Student: The target is acylphosphatase from Fusobacterium.

Target sequence: MKTYHYIVSGKVQGVGYRFCVGYKLKKLEMRGIIRNLDSGDVEIYLQGEEKKIKDCERYIKLGSPYGKVSNIKKEIVDIKEFSKFNIEY

Starting minibinder: NEEENLTEEEKEELELAKEFLREQGKHLREELKKDPENAIEIAERFEDIMKELLPRRVRRALNAAFMGADEDGNLWEELRRRRRARRAAAQ

In silico complex, binder last:
Amino acid sequence: MKTYHYIVSGKVQGVGYRFCVGYKLKKLEMRGIIRNLDSGDVEIYLQGEEKKIKDCERYIKLGSPYGKVSNIKKEIVDIKEFSKFNIEY
Amino acid sequence: NEEENLTEEEKEELELAKEFLREQGKHLREELKKDPENAIEIAERFEDIMKELLPRRVRRALNAAFMGADEDGNLWEELRRRRRARRAAAQ
Repeated sequence: MKTYHYIVSGKVQGVGYRFCVGYKLKKLEMRGIIRNLDSGDVEIYLQGEEKKIKDCERYIKLGSPYGKVSNIKKEIVDIKEFSKFNIEY
Repeated sequence: NEEENLTEEEKEELELAKEFLREQGKHLREELKKDPENAIEIAERFEDIMKELLPRRVRRALNAAFMGADEDGNLWEELRRRRRARRAAAQ
């Protein structure tokens, strides 16, 4: 399954990033997962309609009101299909 | 009770909000020890985020099922109490 993979760096943990971004990705009916990494980064796997990817990336870049995204590493991977969008804590 | 009136999507949103508050509570317990005024401000910011994102029905259910219900909910109720006291003192 074509999957977009993002590693998001900056002030993105402890600032509501996963909640804000994850909620919006879920409302767009995307599939995948968002989670904190031990590095302090946030990891996102994103699957869904290609036409929605640019809107999703706007939310990923915007982040949360009290956070700050400083860098995003993006790649395309081929992994299993997710059945829903999971926000992991 | 409040949870039974929620759609399946709203039930998922409720559980998401509970997990968010538990996660942030871990940070806030430490911050409350170091800088209580900052902990109060951080808690207020996260409550504002929840008001912006969650429907009223979900927030009502969250307040009924989580706030004050256990150690995590007790923390959030205490931070609310301190916020109210700070506002009263500022008048």

Tutor: All structures and binding effects here are inferred by computation rather than measured.

Student: In the first trial, is p.Leu53Val with p.Leu54Tyr positive, negative or null for predicted affinity?

Tutor: Strongly negative, by prediction. Binder Leu53 in helix 2 and Leu54 in the adjoining loop lie against target Phe19 and Tyr23. Valine is shorter and tyrosine bulkier, so either may spoil that fit, but the variant has no reliable pose to inspect.

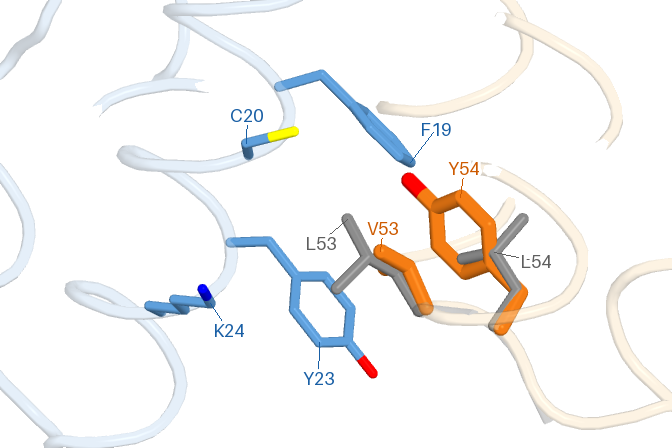
The swaps p.Leu53Val and p.Leu54Tyr are overlaid on the earlier pose near target Phe19 and Tyr23, with old side chains gray, new ones orange and target residues blue. In every panel, a dashed line is a polar contact in that particular model; some don't hold up in repeat predictions, and the text doesn't count them.

Student: Should I expect p.Glu9Gln with p.Gln24His to leave binding intact, or change it?

Tutor: Expect a change for the worse. In binder helix 1, Glu9 forms a salt bridge with target Lys27, while Gln24 grazes target Gly14 and Val15. Losing the charge may matter, though neither swap is isolated and the new contacts are uncertain.

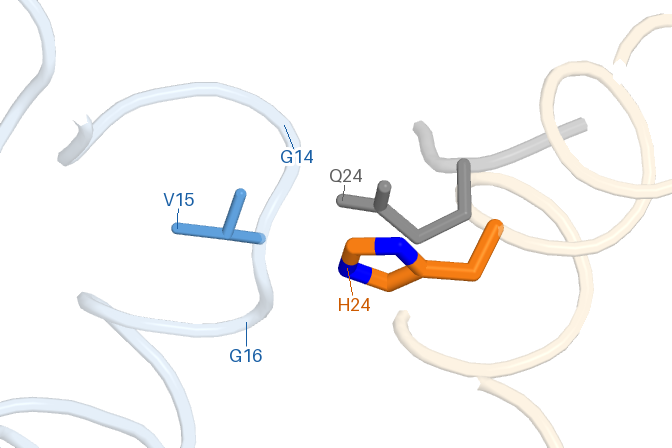
The swap p.Gln24His is shown near target Gly14, Val15 and Gly16.

Student: True or false: p.Ala17Ile with p.Phe46Tyr weakens predicted binding.

Tutor: True, it is predicted to weaken. Binder Ala17 brushes target Phe19, and binder Phe46 rests on target Val15. Extra bulk or an added hydroxyl might fit poorly against these nonpolar groups, but the variant cannot be placed confidently.

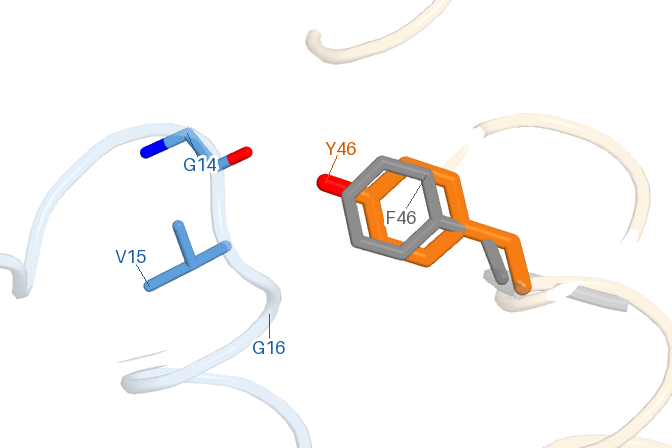
The swap p.Phe46Tyr is overlaid on the earlier pose near target Val15.

Student: Would p.Ala17Gln with p.Asp48Glu be expected to bind less well than the parent sequence?

Tutor: Yes, far less well in the model. Binder Ala17 and Asp48 only skim target Phe19 and Tyr66, respectively. With no dependable new pose, those light contacts do not explain so large a drop.

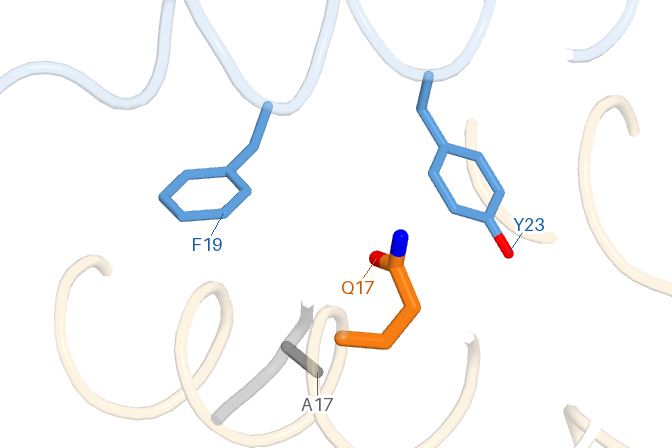
The swap p.Ala17Gln is shown beside target Phe19 and Tyr23.

Student: Rate p.Glu23Arg as positive, negative or null for predicted affinity.

Tutor: Negative, the model suggests. Binder Glu23 in helix 1 pairs with target Arg18 and touches target Tyr89. Arginine would plausibly turn attraction into repulsion, although its placement is unresolved.

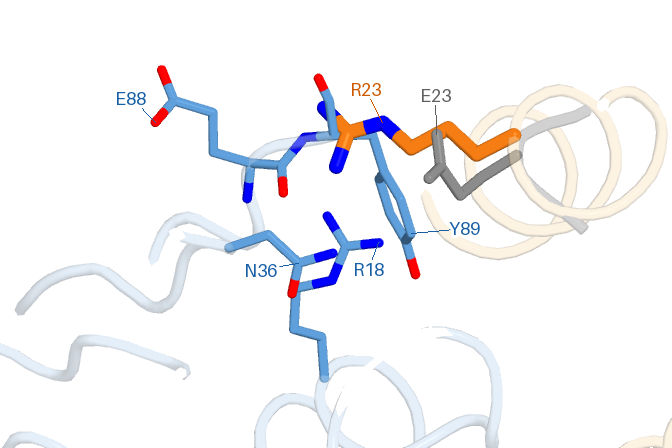
The swap p.Glu23Arg is overlaid on the earlier pose near target Arg18 and Tyr89.

Student: Should I expect p.Glu23Asp with p.Leu53Ile to preserve binding, or change it?

Tutor: Expect it to worsen. Aspartate keeps the charge but may fall short of target Arg18, while isoleucine branches nearer the backbone and may sit differently against target Phe19, Cys20 and Tyr23. No trustworthy pose settles either idea.

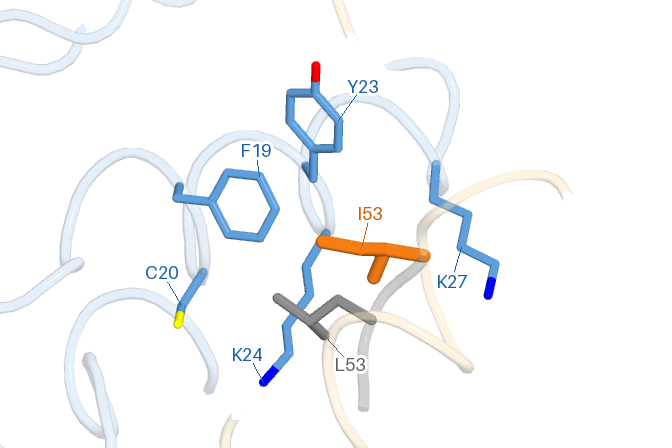
The swap p.Leu53Ile is shown beside target Phe19, Cys20 and Tyr23.

Student: True or false: p.Glu13Phe makes a weaker predicted binder.

Tutor: True, computed binding weakens. Binder Glu13 in helix 1 hydrogen-bonds to target Tyr23 and forms a salt bridge with target Lys27. Phenylalanine can do neither, a likely cost, though its own contacts are uncertain.

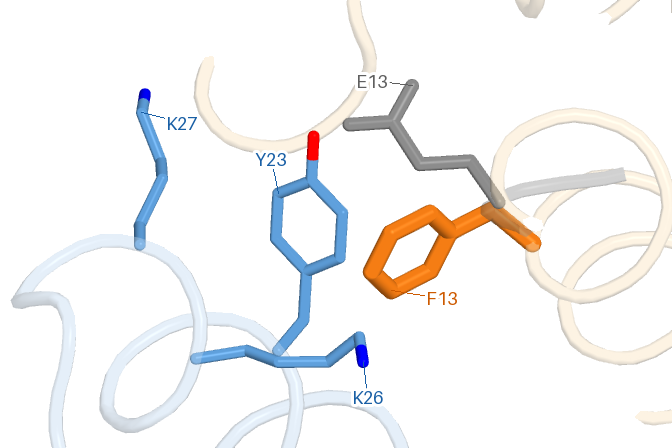
The swap p.Glu13Phe is shown near target Tyr23, Lys26 and Lys27.

Student: Would p.Ile49Gln be expected to bind less well than the parent sequence?

Tutor: Yes, less well by prediction. Binder Ile49 in helix 2 nestles among target Phe19, Cys20, Pro65 and Tyr66. A polar amide probably suits this hydrophobic patch poorly, but no reliable pose emerges.

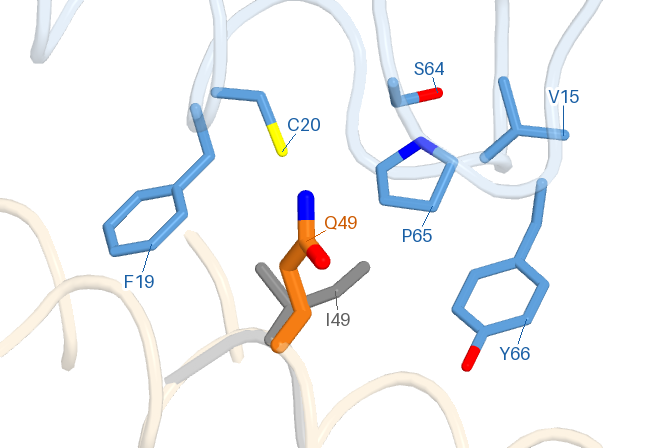
The swap p.Ile49Gln is overlaid on the earlier pose near target Phe19, Cys20, Pro65 and Tyr66.

Student: Rate p.Leu16Met with p.Phe20Met for predicted affinity.

Tutor: Negative, as modelled. Binder Leu16 and Phe20, a turn apart in helix 1, both press against target Phe19 and Tyr89. Methionines remain hydrophobic but are more flexible, so shape may matter. Their arrangement is unresolved.

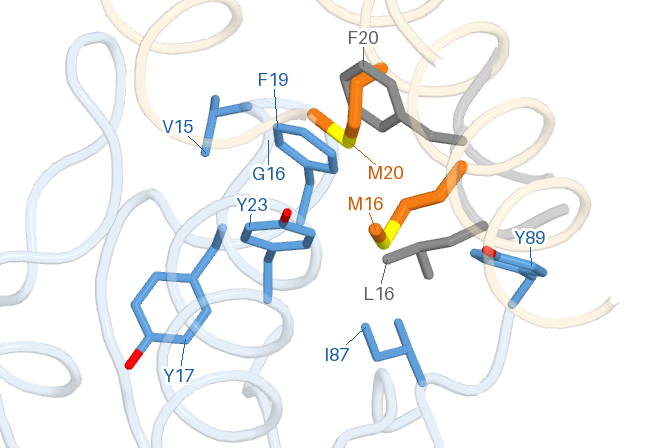
The swaps p.Leu16Met and p.Phe20Met are shown beside target Phe19, Ile87 and Tyr89.

Student: Should I expect p.Phe20Val with p.Leu54Tyr to leave binding intact?

Tutor: No, expect a large loss. Valine removes the ring lying against target Gly16, Phe19 and Tyr89, and tyrosine enlarges the side chain facing target Phe19 and Tyr23. Either could be responsible, and the pose is uncertain. The starting design remains the parent sequence.

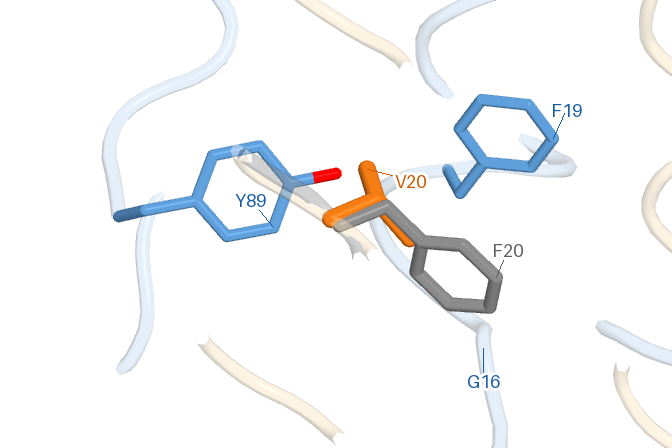
The swap p.Phe20Val is overlaid on the earlier pose near target Gly16, Phe19 and Tyr89.

Student: True or false: p.Glu13Asp with p.Glu31Asp weakens predicted binding.

Tutor: False, it is predicted to strengthen, and both swaps enter the parent sequence. Binder Asp13 keeps the hydrogen bond to target Tyr23 but loses the bridge to target Lys27. Further along helix 1, where Glu31 has no steady contact, Asp31 touches and hydrogen-bonds to target Tyr66. Other contacts shift too, including binder Phe20 reaching target Cys20, so this trial alone credits neither swap.

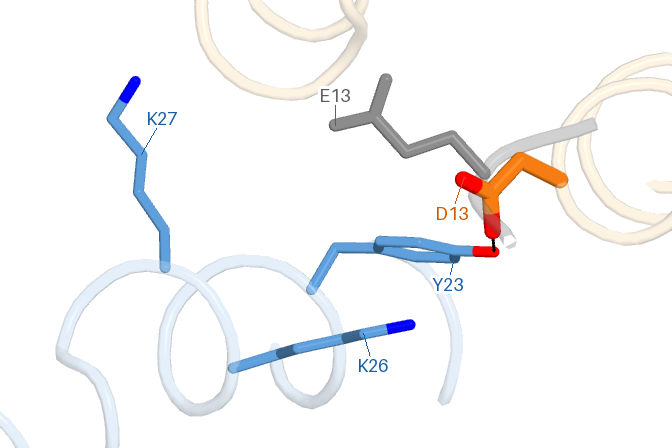
The swap p.Glu13Asp is shown near target Tyr23, Lys26 and Lys27.

Student: Would p.Glu23Lys with p.Leu53Phe be expected to bind less well than this parent sequence?

Tutor: Yes, predicted binding falls. Binder Glu23 now lies against target Gly14, whereas lysine puts a positive charge near target Arg18. Binder Phe53 keeps leucine's current contacts with target Tyr23 and Lys24 and adds Lys27, but binder Ile49 loses target Pro65. Repulsion may contribute, as with arginine earlier.

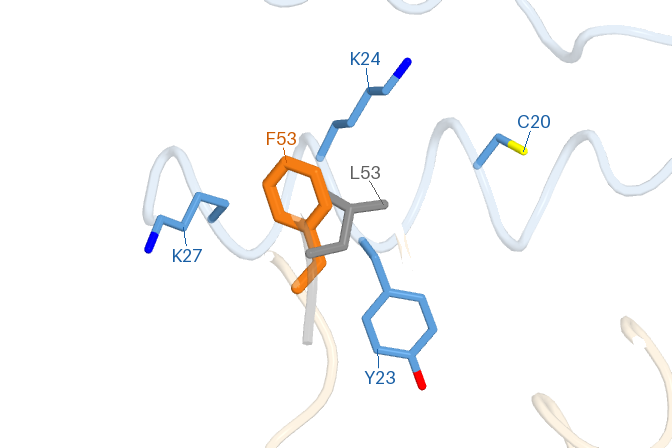
The swap p.Leu53Phe is shown beside target Tyr23, Lys24 and Lys27.

Student: Rate p.Asp31Glu as positive, negative or null for predicted affinity.

Tutor: Negative, by prediction. The longer acid loses the hydrogen bond to target Tyr66 and only grazes it, while binder His27 and Leu28 also lose contact with that ring. This reversal isolates binder Asp31, whose shorter reach may let helix 1 settle closer.

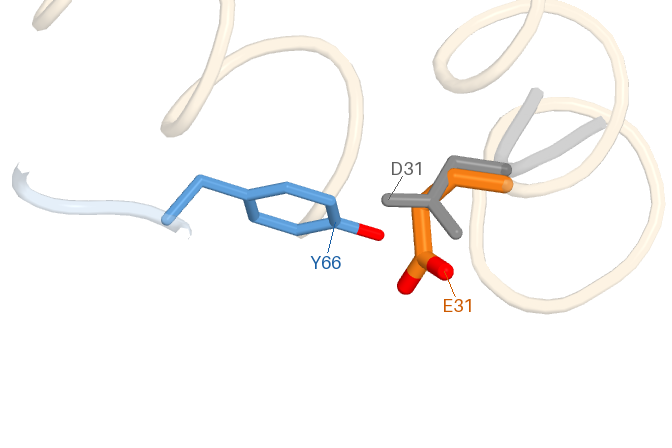
The swap p.Asp31Glu is shown by target Tyr66, with the old binder overlaid on the new pose.

Student: Should I expect p.Ile42Met to leave binding intact, or change it?

Tutor: Expect a large change for the better, and the swap is carried forward. Binder Ile42 in helix 2 touches target Tyr66, while methionine also reaches target Pro65. Its longer, unbranched side chain probably covers this loop's nonpolar surface more fully.

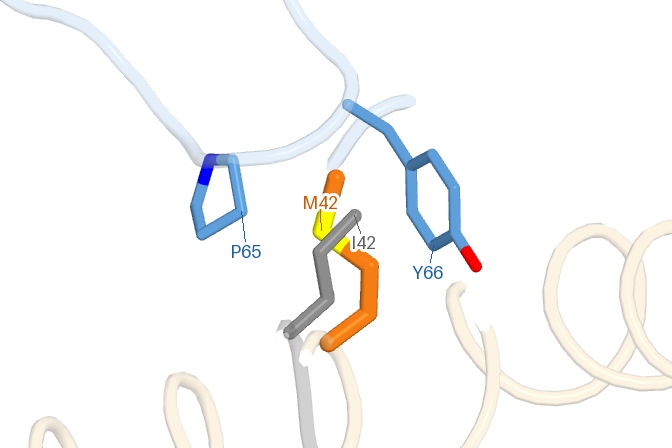
The swap p.Ile42Met is shown beside target Pro65 and Tyr66.

Student: True or false: p.Glu19Ile with p.Met50Leu makes a weaker predicted binder.

Tutor: False, modelled binding strengthens, and both swaps are kept. Binder Glu19 in helix 1 scarcely meets target Tyr89, whereas isoleucine lies against it. In helix 2, Leu50 retains methionine's contact with target Phe19, and elsewhere binder Leu16 gains target Ile87. Added hydrophobic contact may help, but the swaps' contributions cannot be separated.

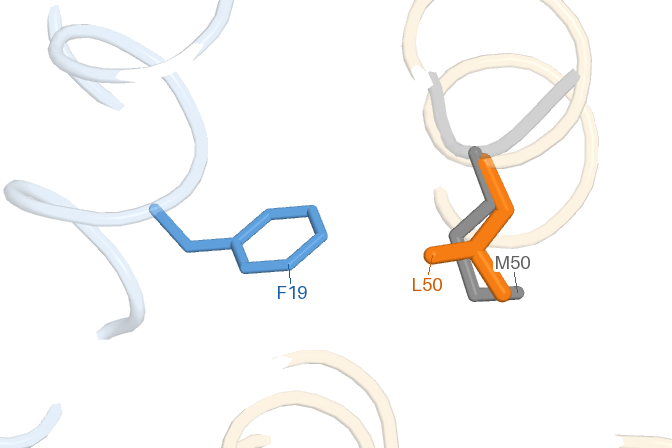
The swap p.Met50Leu is shown beside target Phe19.

Student: Would p.Glu52Asp be expected to bind less well than the parent sequence?

Tutor: No, about as well in the model, so Glu52 stays in binder helix 2. Aspartate retains a backbone hydrogen bond with target Lys27 and adds salt bridges to target Lys24 and Lys27. These bring no evident gain, perhaps because water competes for the charges.

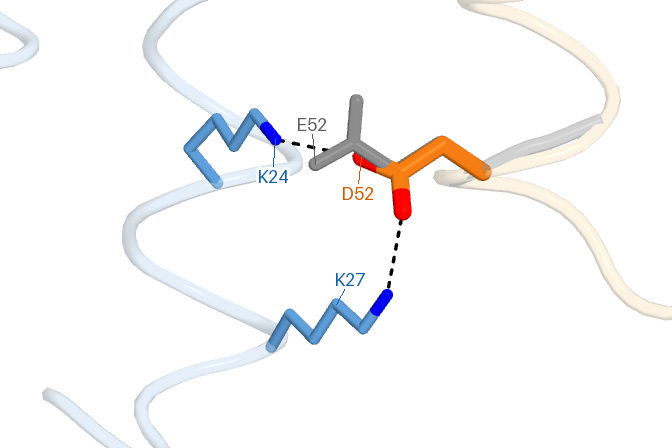
The swap p.Glu52Asp is shown near target Lys24 and Lys27.

Student: Rate p.Phe46Arg with p.Leu54Phe for predicted affinity.

Tutor: Strongly negative, as computed, so neither is kept. Binder Phe46 now rests on target Pro65 and Tyr66, but arginine makes no lasting contact. Binder Phe54 keeps target Tyr23 and loses target Phe19. Either loss of nonpolar contact could contribute.

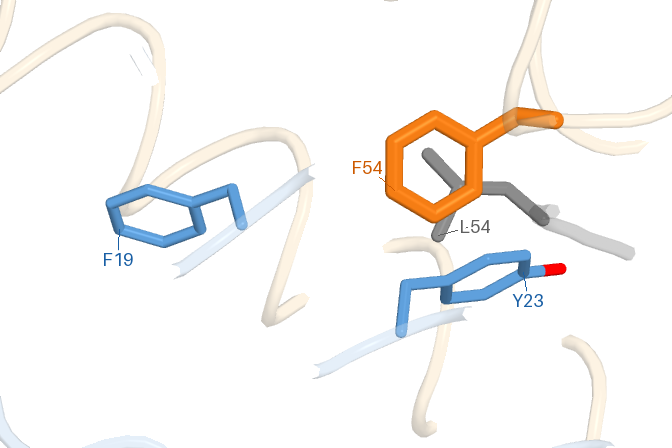
The swap p.Leu54Phe is shown beside target Phe19 and Tyr23.

Student: Which design is best overall?

Tutor: The one carrying p.Glu13Asp, p.Glu19Ile, p.Glu31Asp, p.Ile42Met and p.Met50Leu. It is predicted to bind far better than the start, with a confidently modelled interface.

Its sequence is: NEEENLTEEEKEDLELAKIFLREQGKHLREDLKKDPENAIEMAERFEDILKELLPRRVRRALNAAFMGADEDGNLWEELRRRRRARRAAAQ

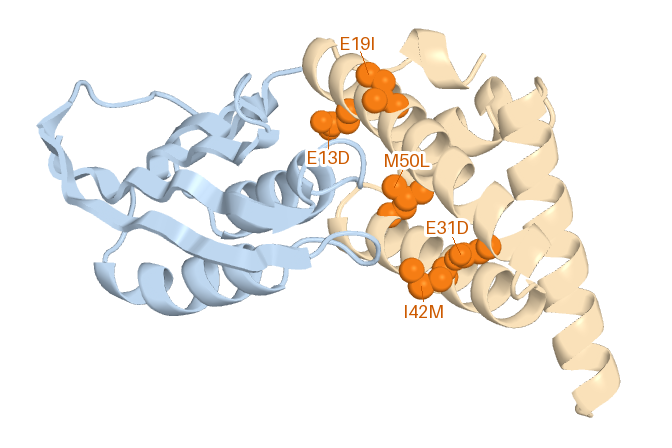
The final complex shows the target in pale blue and the binder in pale orange, with side chains that differ from the start as orange spheres.

Student: What does this target want from a binder?

Tutor: The predictions favor hydrophobic cover for target Phe19, Cys20, Tyr23 and Tyr89, supplied by binder Leu16, Ala17, Ile19, Phe20, Ile49, Leu50, Leu53 and Leu54. At the target loop bearing Pro65 and Tyr66, they favor the binder's long, nonpolar Met42 and short, hydrogen-bonding Asp31, each supported by a single swap, alongside aromatic Phe46. Acids suit binder positions 13 and 23.

They disfavor positive charge at binder position 23, phenylalanine at 13 and glutamine at 49. On the less certain evidence of paired swaps, they also argue against enlarging binder Ala17, replacing Phe20, Phe46 or Leu53, or putting an aromatic ring at 54.